# Side-chain swaps in a nanobody against YybR

The target is YybR, a putative helix-turn-helix transcriptional regulator from Pseudomonadota; the sequence used may cover only one domain.

Target sequence: MARRDAAEKLIADWGRGNVLAAECPSRAVLGHLTSRWGTLVMVALATGPHRFAQLRRRIGGVSERMLSQVLKDLEADGFVLREARAVVPPHVDYSLTPLGEEAAVHVIALVGWIEENLPRIPHARADAAGTAV

Starting nanobody (VHH): QVQLVESGGGLVQAGGSLRLSCVVSGSRFYVYNIGWYRQAPGKQRELVAAITVTGRTKYVDSVKGRFTISKDNAKKTVYLQMNSLKPEDTADYFCNLSVLLFPDEGVWGQGTQVTVSS

Modelled complex:
Amino acid sequence: MARRDAAEKLIADWGRGNVLAAECPSRAVLGHLTSRWGTLVMVALATGPHRFAQLRRRIGGVSERMLSQVLKDLEADGFVLREARAVVPPHVDYSLTPLGEEAAVHVIALVGWIEENLPRIPHARADAAGTAV
Amino acid sequence: QVQLVESGGGLVQAGGSLRLSCVVSGSRFYVYNIGWYRQAPGKQRELVAAITVTGRTKYVDSVKGRFTISKDNAKKTVYLQMNSLKPEDTADYFCNLSVLLFPDEGVWGQGTQVTVSS
């Protein structure tokens, strides 16, 4: 029994794909969570439910088309819940699902690490070079 | 709507201890960087201690080794344990929440007074 066969069986039993493979479906999910707008939507919704206009105002620079697409992708992934409220006047709320809250913890950890370590990241220091320390 | 309630201030003799609490309501707790600040009469508000979303802590030099910031995610509470208190620690102490990536949306508490007598 080859050691490679045992490792391949363990990987299959965990139900994971190879994220380095171009066709791996986890790449799409990774791309949605780590995209410029996907990350910002996850952080904003971690503070609570939002209407579309609220998200657009908080996330500076996002177009209506881009925000709509990101919300659709995150909803299809199961991270975002879209609720069309049958009230007067009617409105739509976006919020994190329980699965979305689990994912948001990891997104927030990554973003938090980046903020903590900006002084150690050469690109961020170069952008701030003309400013008093 | 996010709200903060600070507590635990009071009058204490030099060398004594106090524990400040900041209870957060109305939002998810894990998205905030949280800091304790203080302001003595006639002085600018200054950072005392901070704890980030990843749990990393920072302290101003004058309190390092004497003060400890911590958080309890289940209780949505941030603590400042203040030991070996000195008269120079006398100030209003404020809790501040900063939303990750949205720094202009910070929220301040009402403050709690700490007075250290000699």

The site is mostly helical, combining a hydrophobic surface (target L40, V43, A44, A46, I108 and V111) with polar T47 and charged R58, E101, E115 and E116. All three nanobody CDRs reach it. Numbering runs sequentially along each chain and follows no antibody scheme.

Every structure and binding outcome here is a computational prediction, not a measurement. Each candidate is made from the incumbent, the best design so far, and compared with it. Swaps always refer to nanobody residues.

## V31P

V31P in CDR1 weakens predicted binding. The valine rests against target A46, T47 and I108, whereas the proline candidate cannot be reliably placed on the target. Proline changes the side-chain shape and restricts the backbone, and either may be awkward in this version of the loop.

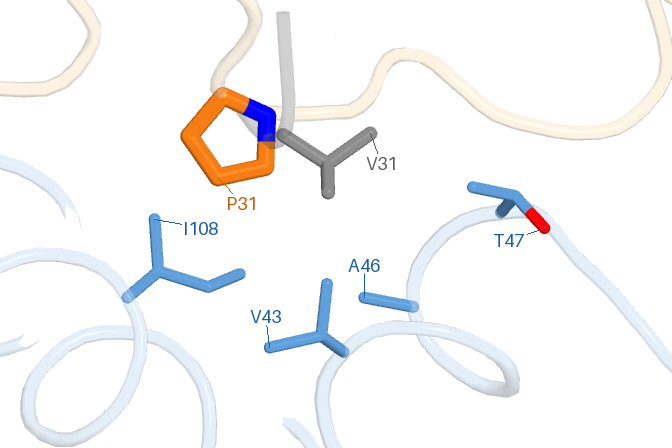
V31P overlaid on the incumbent's pose near target A46, T47 and I108, with the old side chain gray, the new one orange and target residues blue. Each close-up shows one of several predicted models, with close polar atoms joined by dashes; some don't hold up in repeat predictions, and the text doesn't count them.

## V31A

V31A also comes out behind in the prediction, with no dependable binding geometry. Alanine lacks the branches with which valine reaches target A46, T47 and I108, so the starting design may rely on that hydrophobic bulk.

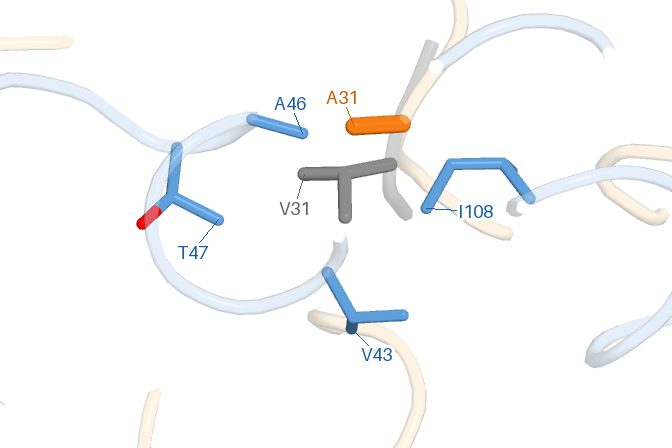
V31A beside target A46, T47 and I108.

## Y30H/Y32L/F102L

Y30H/Y32L/F102L underperforms in silico. In the incumbent, Y30 lies against target A46 and I108, Y32 grazes target T47, and F102 in CDR3 meets target V43, A44 and R58. The candidate's placement is uncertain. Shrinking these aromatic side chains plausibly costs buried surface, but their effects cannot be separated.

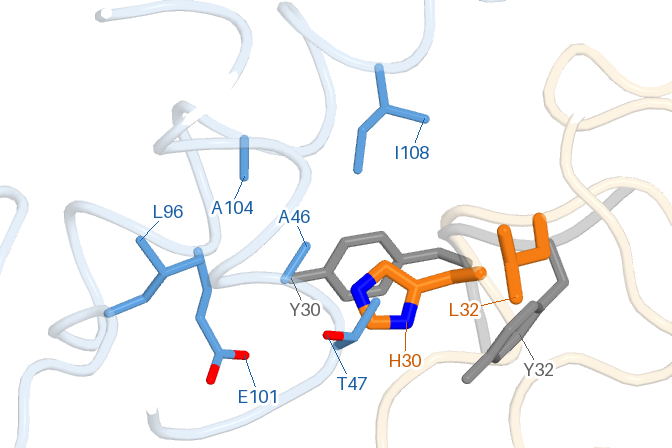
Y30H/Y32L overlaid on the incumbent's pose near target A46, T47 and I108.

## T54A/R56K/F102Y

With T54A/R56K/F102Y, predicted affinity falls. In CDR2, T54 hydrogen-bonds to target E116, and R56 to that residue's backbone. Alanine cannot make the threonine's side-chain bond, while tyrosine at 102 adds a hydroxyl near hydrophobic target V43 and A44. No trustworthy complex emerges to show which change matters.

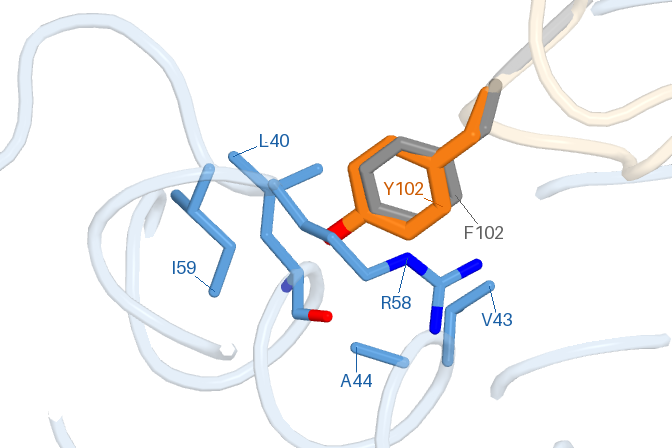
F102Y overlaid on the incumbent's pose among target L40, V43, A44 and R58.

## N33Y/L101Y/F102Q

N33Y/L101Y/F102Q is less likely to bind, by the model. N33 only brushes target E115, but L101 sits against target L40, V43 and V111, with F102 alongside. The candidate has no well-defined pose. A larger residue at 101 and a polar one at 102 could both suit this hydrophobic patch poorly, though neither is isolated here.

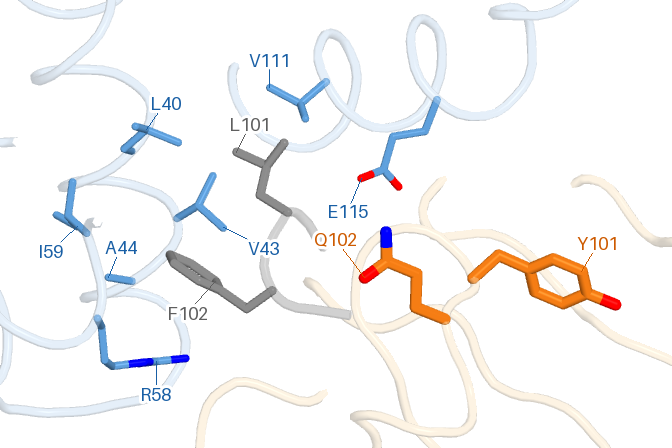
L101Y/F102Q overlaid on the incumbent's pose near target L40, V43, R58 and V111.

## L100W

Predicted binding is weaker with L100W in CDR3. The leucine contacts target I108, V111, G112 and E115, and the model finds no convincing arrangement with tryptophan. The rigid indole may be too large to lie this close to the helix.

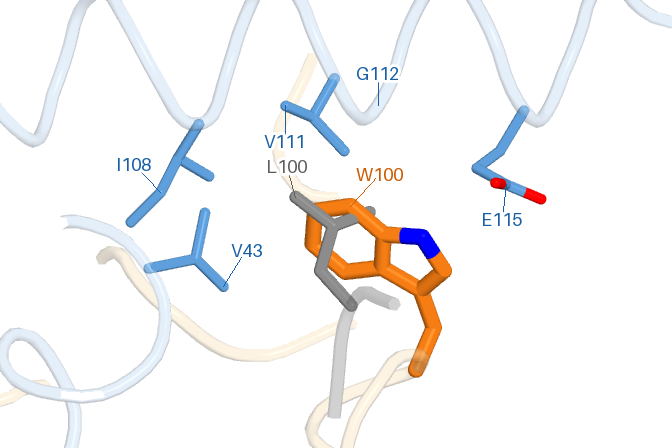
L100W beside target I108, V111, G112 and E115.

## V53I

V53I in CDR2 comes out behind in the prediction. Valine touches target I108, and adding just a methylene group leaves the complex poorly defined. The fit may be tight, although the contacts offer no clear explanation.

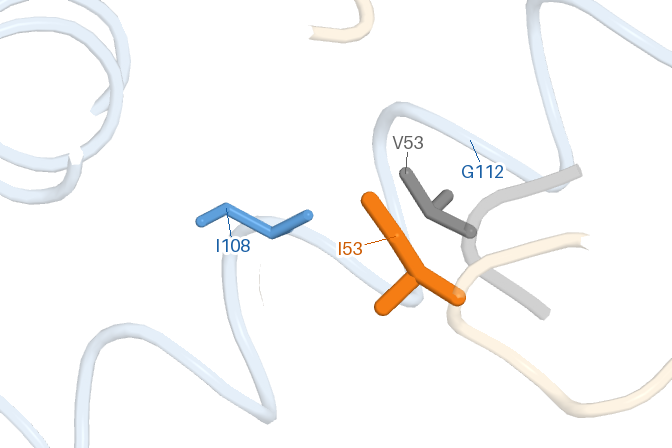
V53I near target I108 and G112.

## Y32W/L101W

Y32W/L101W lowers predicted affinity. The swaps enlarge a residue at the edge of target T47 and another nestled against target L40, V43 and V111. The candidate is not placed with any certainty. Crowding at 101 is plausible, but the change at 32 could also contribute.

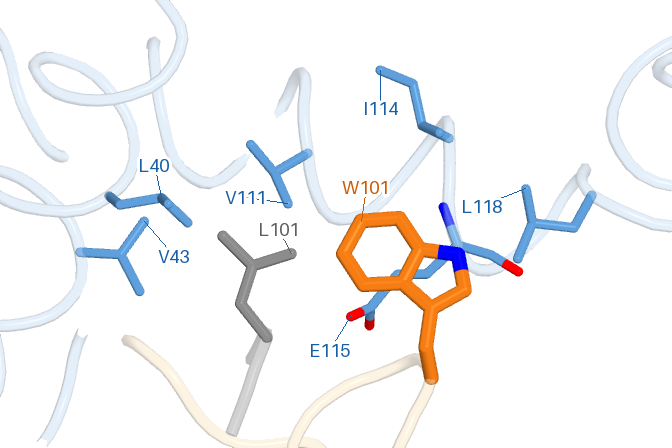
L101W overlaid on the incumbent's pose near target L40, V43, V111 and E115.

## R56K

On its own, R56K outperforms the starting design in silico and becomes the incumbent. Lysine keeps the positive charge and the contact with target E116, but gives up arginine's hydrogen bond to its backbone. Elsewhere, nanobody F102 gains contact with target I59. The lost bond therefore appears dispensable, and the setback of T54A/R56K/F102Y more likely involves its other swaps.

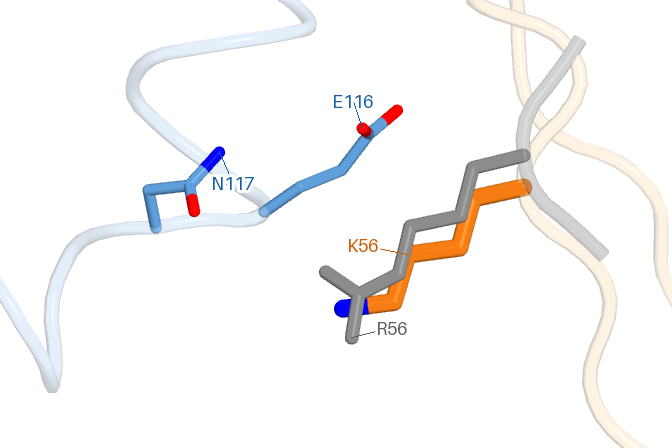
R56K beside target E116 and N117.

## R28N/L100P

R28N/L100P makes predicted binding much stronger, and both swaps are carried forward. In CDR1, R28 contacts target A46 and forms a salt bridge with target E101; asparagine instead hydrogen-bonds to the A46 backbone. Proline at 100 only skims target V43, V111 and E115, a lighter contact than leucine's. Nanobody F102 now reaches target L40, while L101 leaves target V43.

A short polar side chain may anchor CDR1 more precisely than flexible arginine, and proline may hold CDR3 in a useful shape. Neither swap is tested alone, so the gain belongs to the pair.

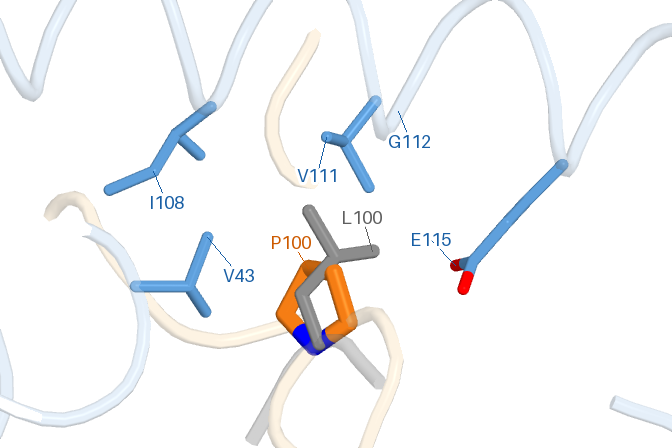
L100P near target V43, I108, V111 and E115.

## S27A/P103S/E105K

Predicted affinity falls sharply with S27A/P103S/E105K. Alanine removes the hydrogen bond from S27 to the target T47 backbone. Lysine at 105 loses the salt bridge to target R58 and brings a like charge, which could repel it. Position 103 makes no lasting contact as either residue.

The interface also shifts: nanobody V99 leaves target T47, L101 leaves target L40, and T54 leaves target G112. The lost polar bonds are plausible causes, but so is a change in loop shape.

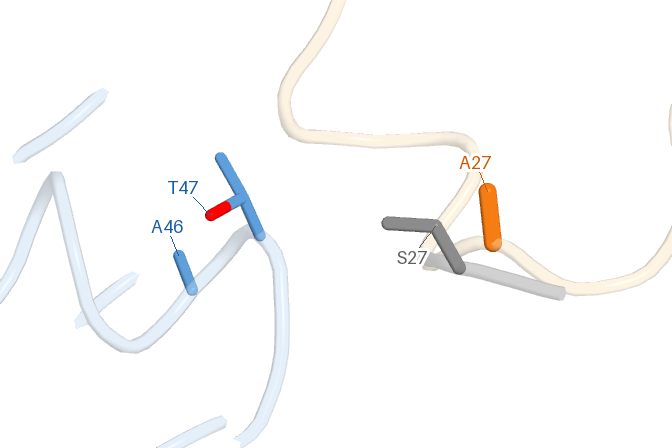
S27A beside target A46 and T47.

## P103H

P103H alone comes out far behind in the prediction. Neither side chain engages the target persistently, yet nanobody L101 and F102 both lose target L40, and T54 loses target G112. As in the preceding candidate, N33 gains a hydrogen bond to target E115 and P100 settles against target V111 and G112, without making up the deficit. This shared pattern suggests that P103 shapes CDR3 so that its neighbors reach the hydrophobic patch.

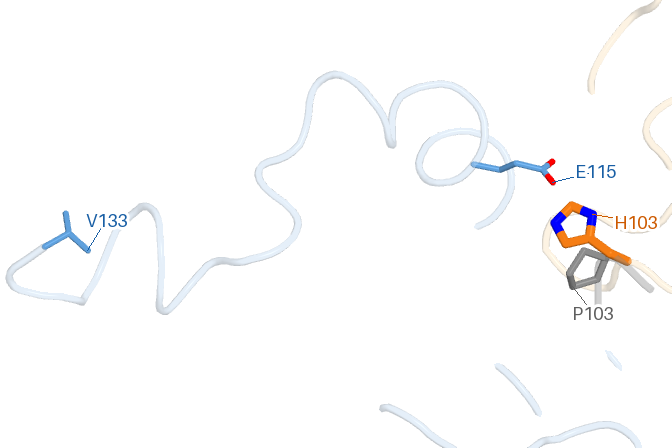
P103H with target E115 and V133.

## L101Y

L101Y is much less likely to bind, by the model. Leucine contacts target L40 and V111 while its backbone hydrogen-bonds to target E115; with tyrosine, no reliable complex forms in the prediction. Together with the earlier candidates carrying Y101 or W101, this suggests that the patch accommodates large rings poorly.

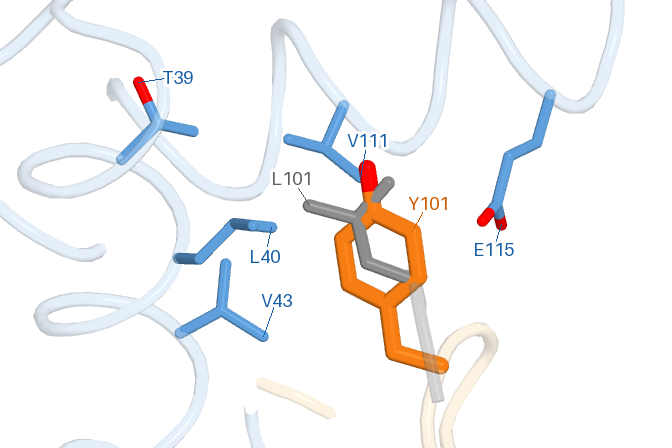
L101Y among target L40, V43, V111 and E115.

## Y32Q

Y32Q underperforms in silico by a wide margin. In the incumbent, Y32 lies against target T47, and the glutamine candidate's position is unresolved. Flexible, polar glutamine probably cannot replace the tyrosine ring, either as a contact surface or as support for CDR1.

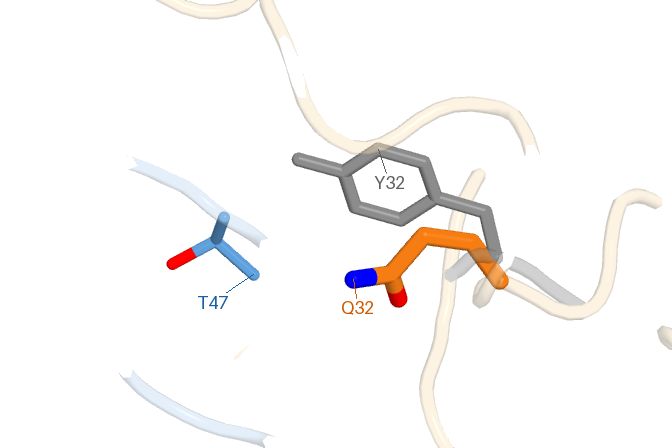
Y32Q overlaid on the incumbent's pose beside target T47.

## F29L/V31P/V99L

With F29L/V31P/V99L, predicted affinity rises, and this candidate becomes the incumbent. Position 29 stays clear of the target. P31 keeps target A46 and T47 but loses I108, while the longer L99 in CDR3 adds target V43 to its contact with T47. Nanobody N28 gains a backbone-to-backbone hydrogen bond with target T47, although T54 and K56 no longer nestle against target E116.

A better-seated CDR1 and fuller hydrophobic coverage may explain the gain, but no single swap can be credited. V31P weakened predicted binding in the starting design, so its effect appears to depend on the surrounding residues.

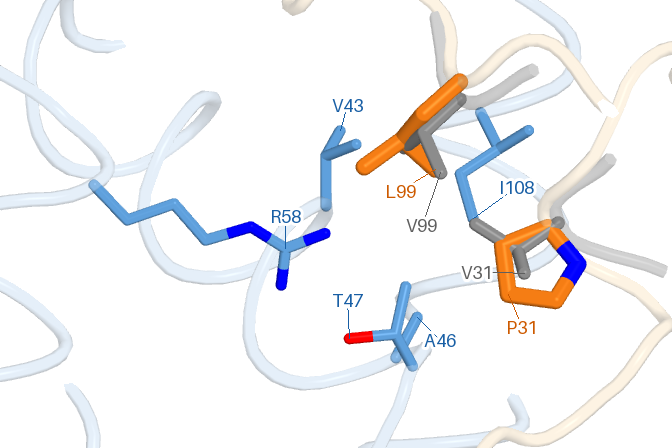
V31P/V99L near target V43, A46, T47 and I108.

## N28R/P100I/D104E

N28R/P100I/D104E weakens predicted binding. Arginine restores the salt bridge to target E101 but forfeits the hydrogen bonds to the target A46 and T47 backbone. Isoleucine spreads over target V43, I108, V111 and E115, where proline meets only V111. Position 104 remains out of contact. Nanobody L101 also loses its backbone bond to target E115, and P31 loses target T47.

The swaps cannot be disentangled, but the result agrees with R28N/L100P: backbone hydrogen bonds and loop geometry seem to outweigh this salt bridge and extra bulk at 100.

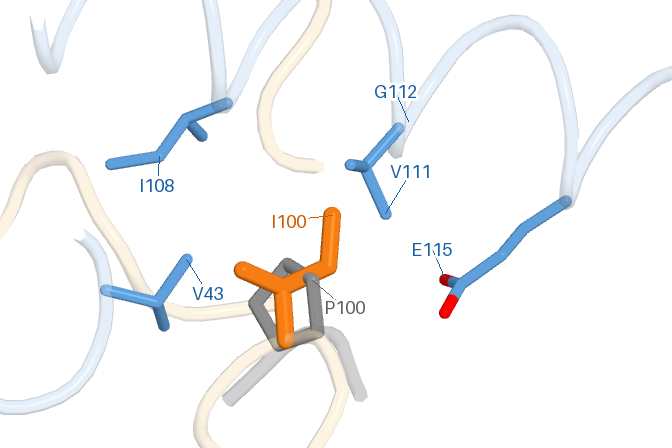
P100I beside target V43, I108, V111 and E115.

## G106E

G106E leaves predicted affinity about the same, and the incumbent stays. Neither residue at this CDR3 position holds a contact with the target, so the new charge appears to find no partner. Nanobody T54 regains close contact with target E116, without evident benefit.

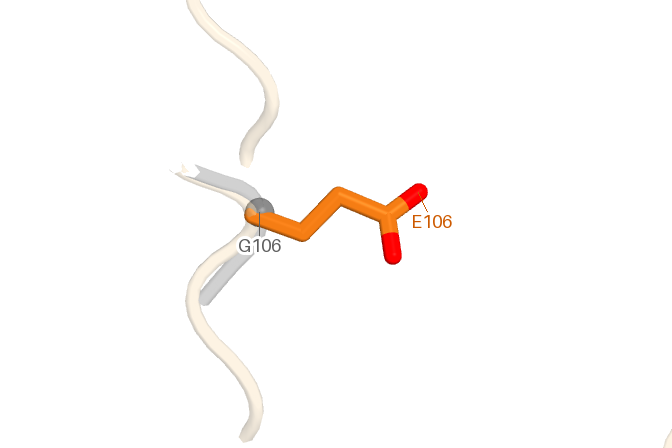
G106E, with no target residue close enough to be drawn.

## L101N

L101N comes out behind in the prediction. Asparagine retains the contacts with target L40 and V111 and the backbone hydrogen bond to target E115. The likely difference is chemical: an amide is similar in size to leucine's side chain but pays a desolvation cost against hydrophobic residues.

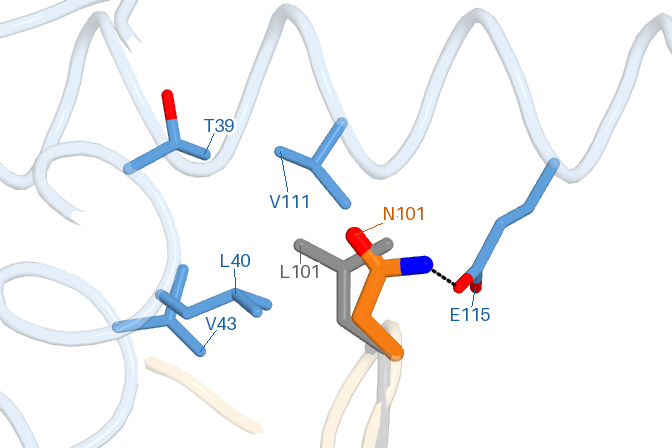
L101N among target L40, V43, V111 and E115.

## The resulting design

The best design carries R28N/F29L/V31P/R56K/V99L/L100P. Its interface is modelled with confidence, and its predicted binding is much stronger than that of the start.

Final sequence: QVQLVESGGGLVQAGGSLRLSCVVSGSNLYPYNIGWYRQAPGKQRELVAAITVTGKTKYVDSVKGRFTISKDNAKKTVYLQMNSLKPEDTADYFCNLSLPLFPDEGVWGQGTQVTVSS

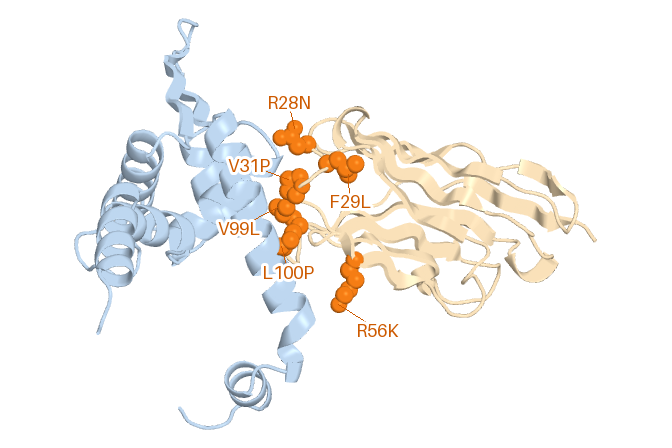
The whole final complex, with the target pale blue, the nanobody pale orange and side chains that differ from the start as orange spheres.

## What the predictions favor against YybR

At the hydrophobic patch, the predictions favor leucine at nanobody 101, against target L40 and V111, and phenylalanine at 102, spanning target L40, V43, A44, R58 and I59. L99 extends this coverage. Large aromatics at 100 or 101 and polar asparagine at 101 are disfavored. The evidence for F102 is less direct, since it is only replaced alongside other swaps.

Around target A46 and T47, the favored arrangement has short polar residues at nanobody 27 and 28 bonding to the backbone, with Y30, P31 and Y32 providing contact surface. The salt bridge to target E101 is dispensable. Elsewhere, the best design keeps T52 and T54 hydrogen-bonded to target E116, compact V53 against target I108, and acidic E105 paired with target R58. Lysine is preferred to arginine at 56.

Loop shape appears to matter alongside direct contact. The predictions favor keeping P103, although it does not engage the target, and they favor P31 and P100 in the combinations tested. Swaps that add contact while sacrificing the backbone hydrogen bonds to target A46, T47 and E115 are best avoided.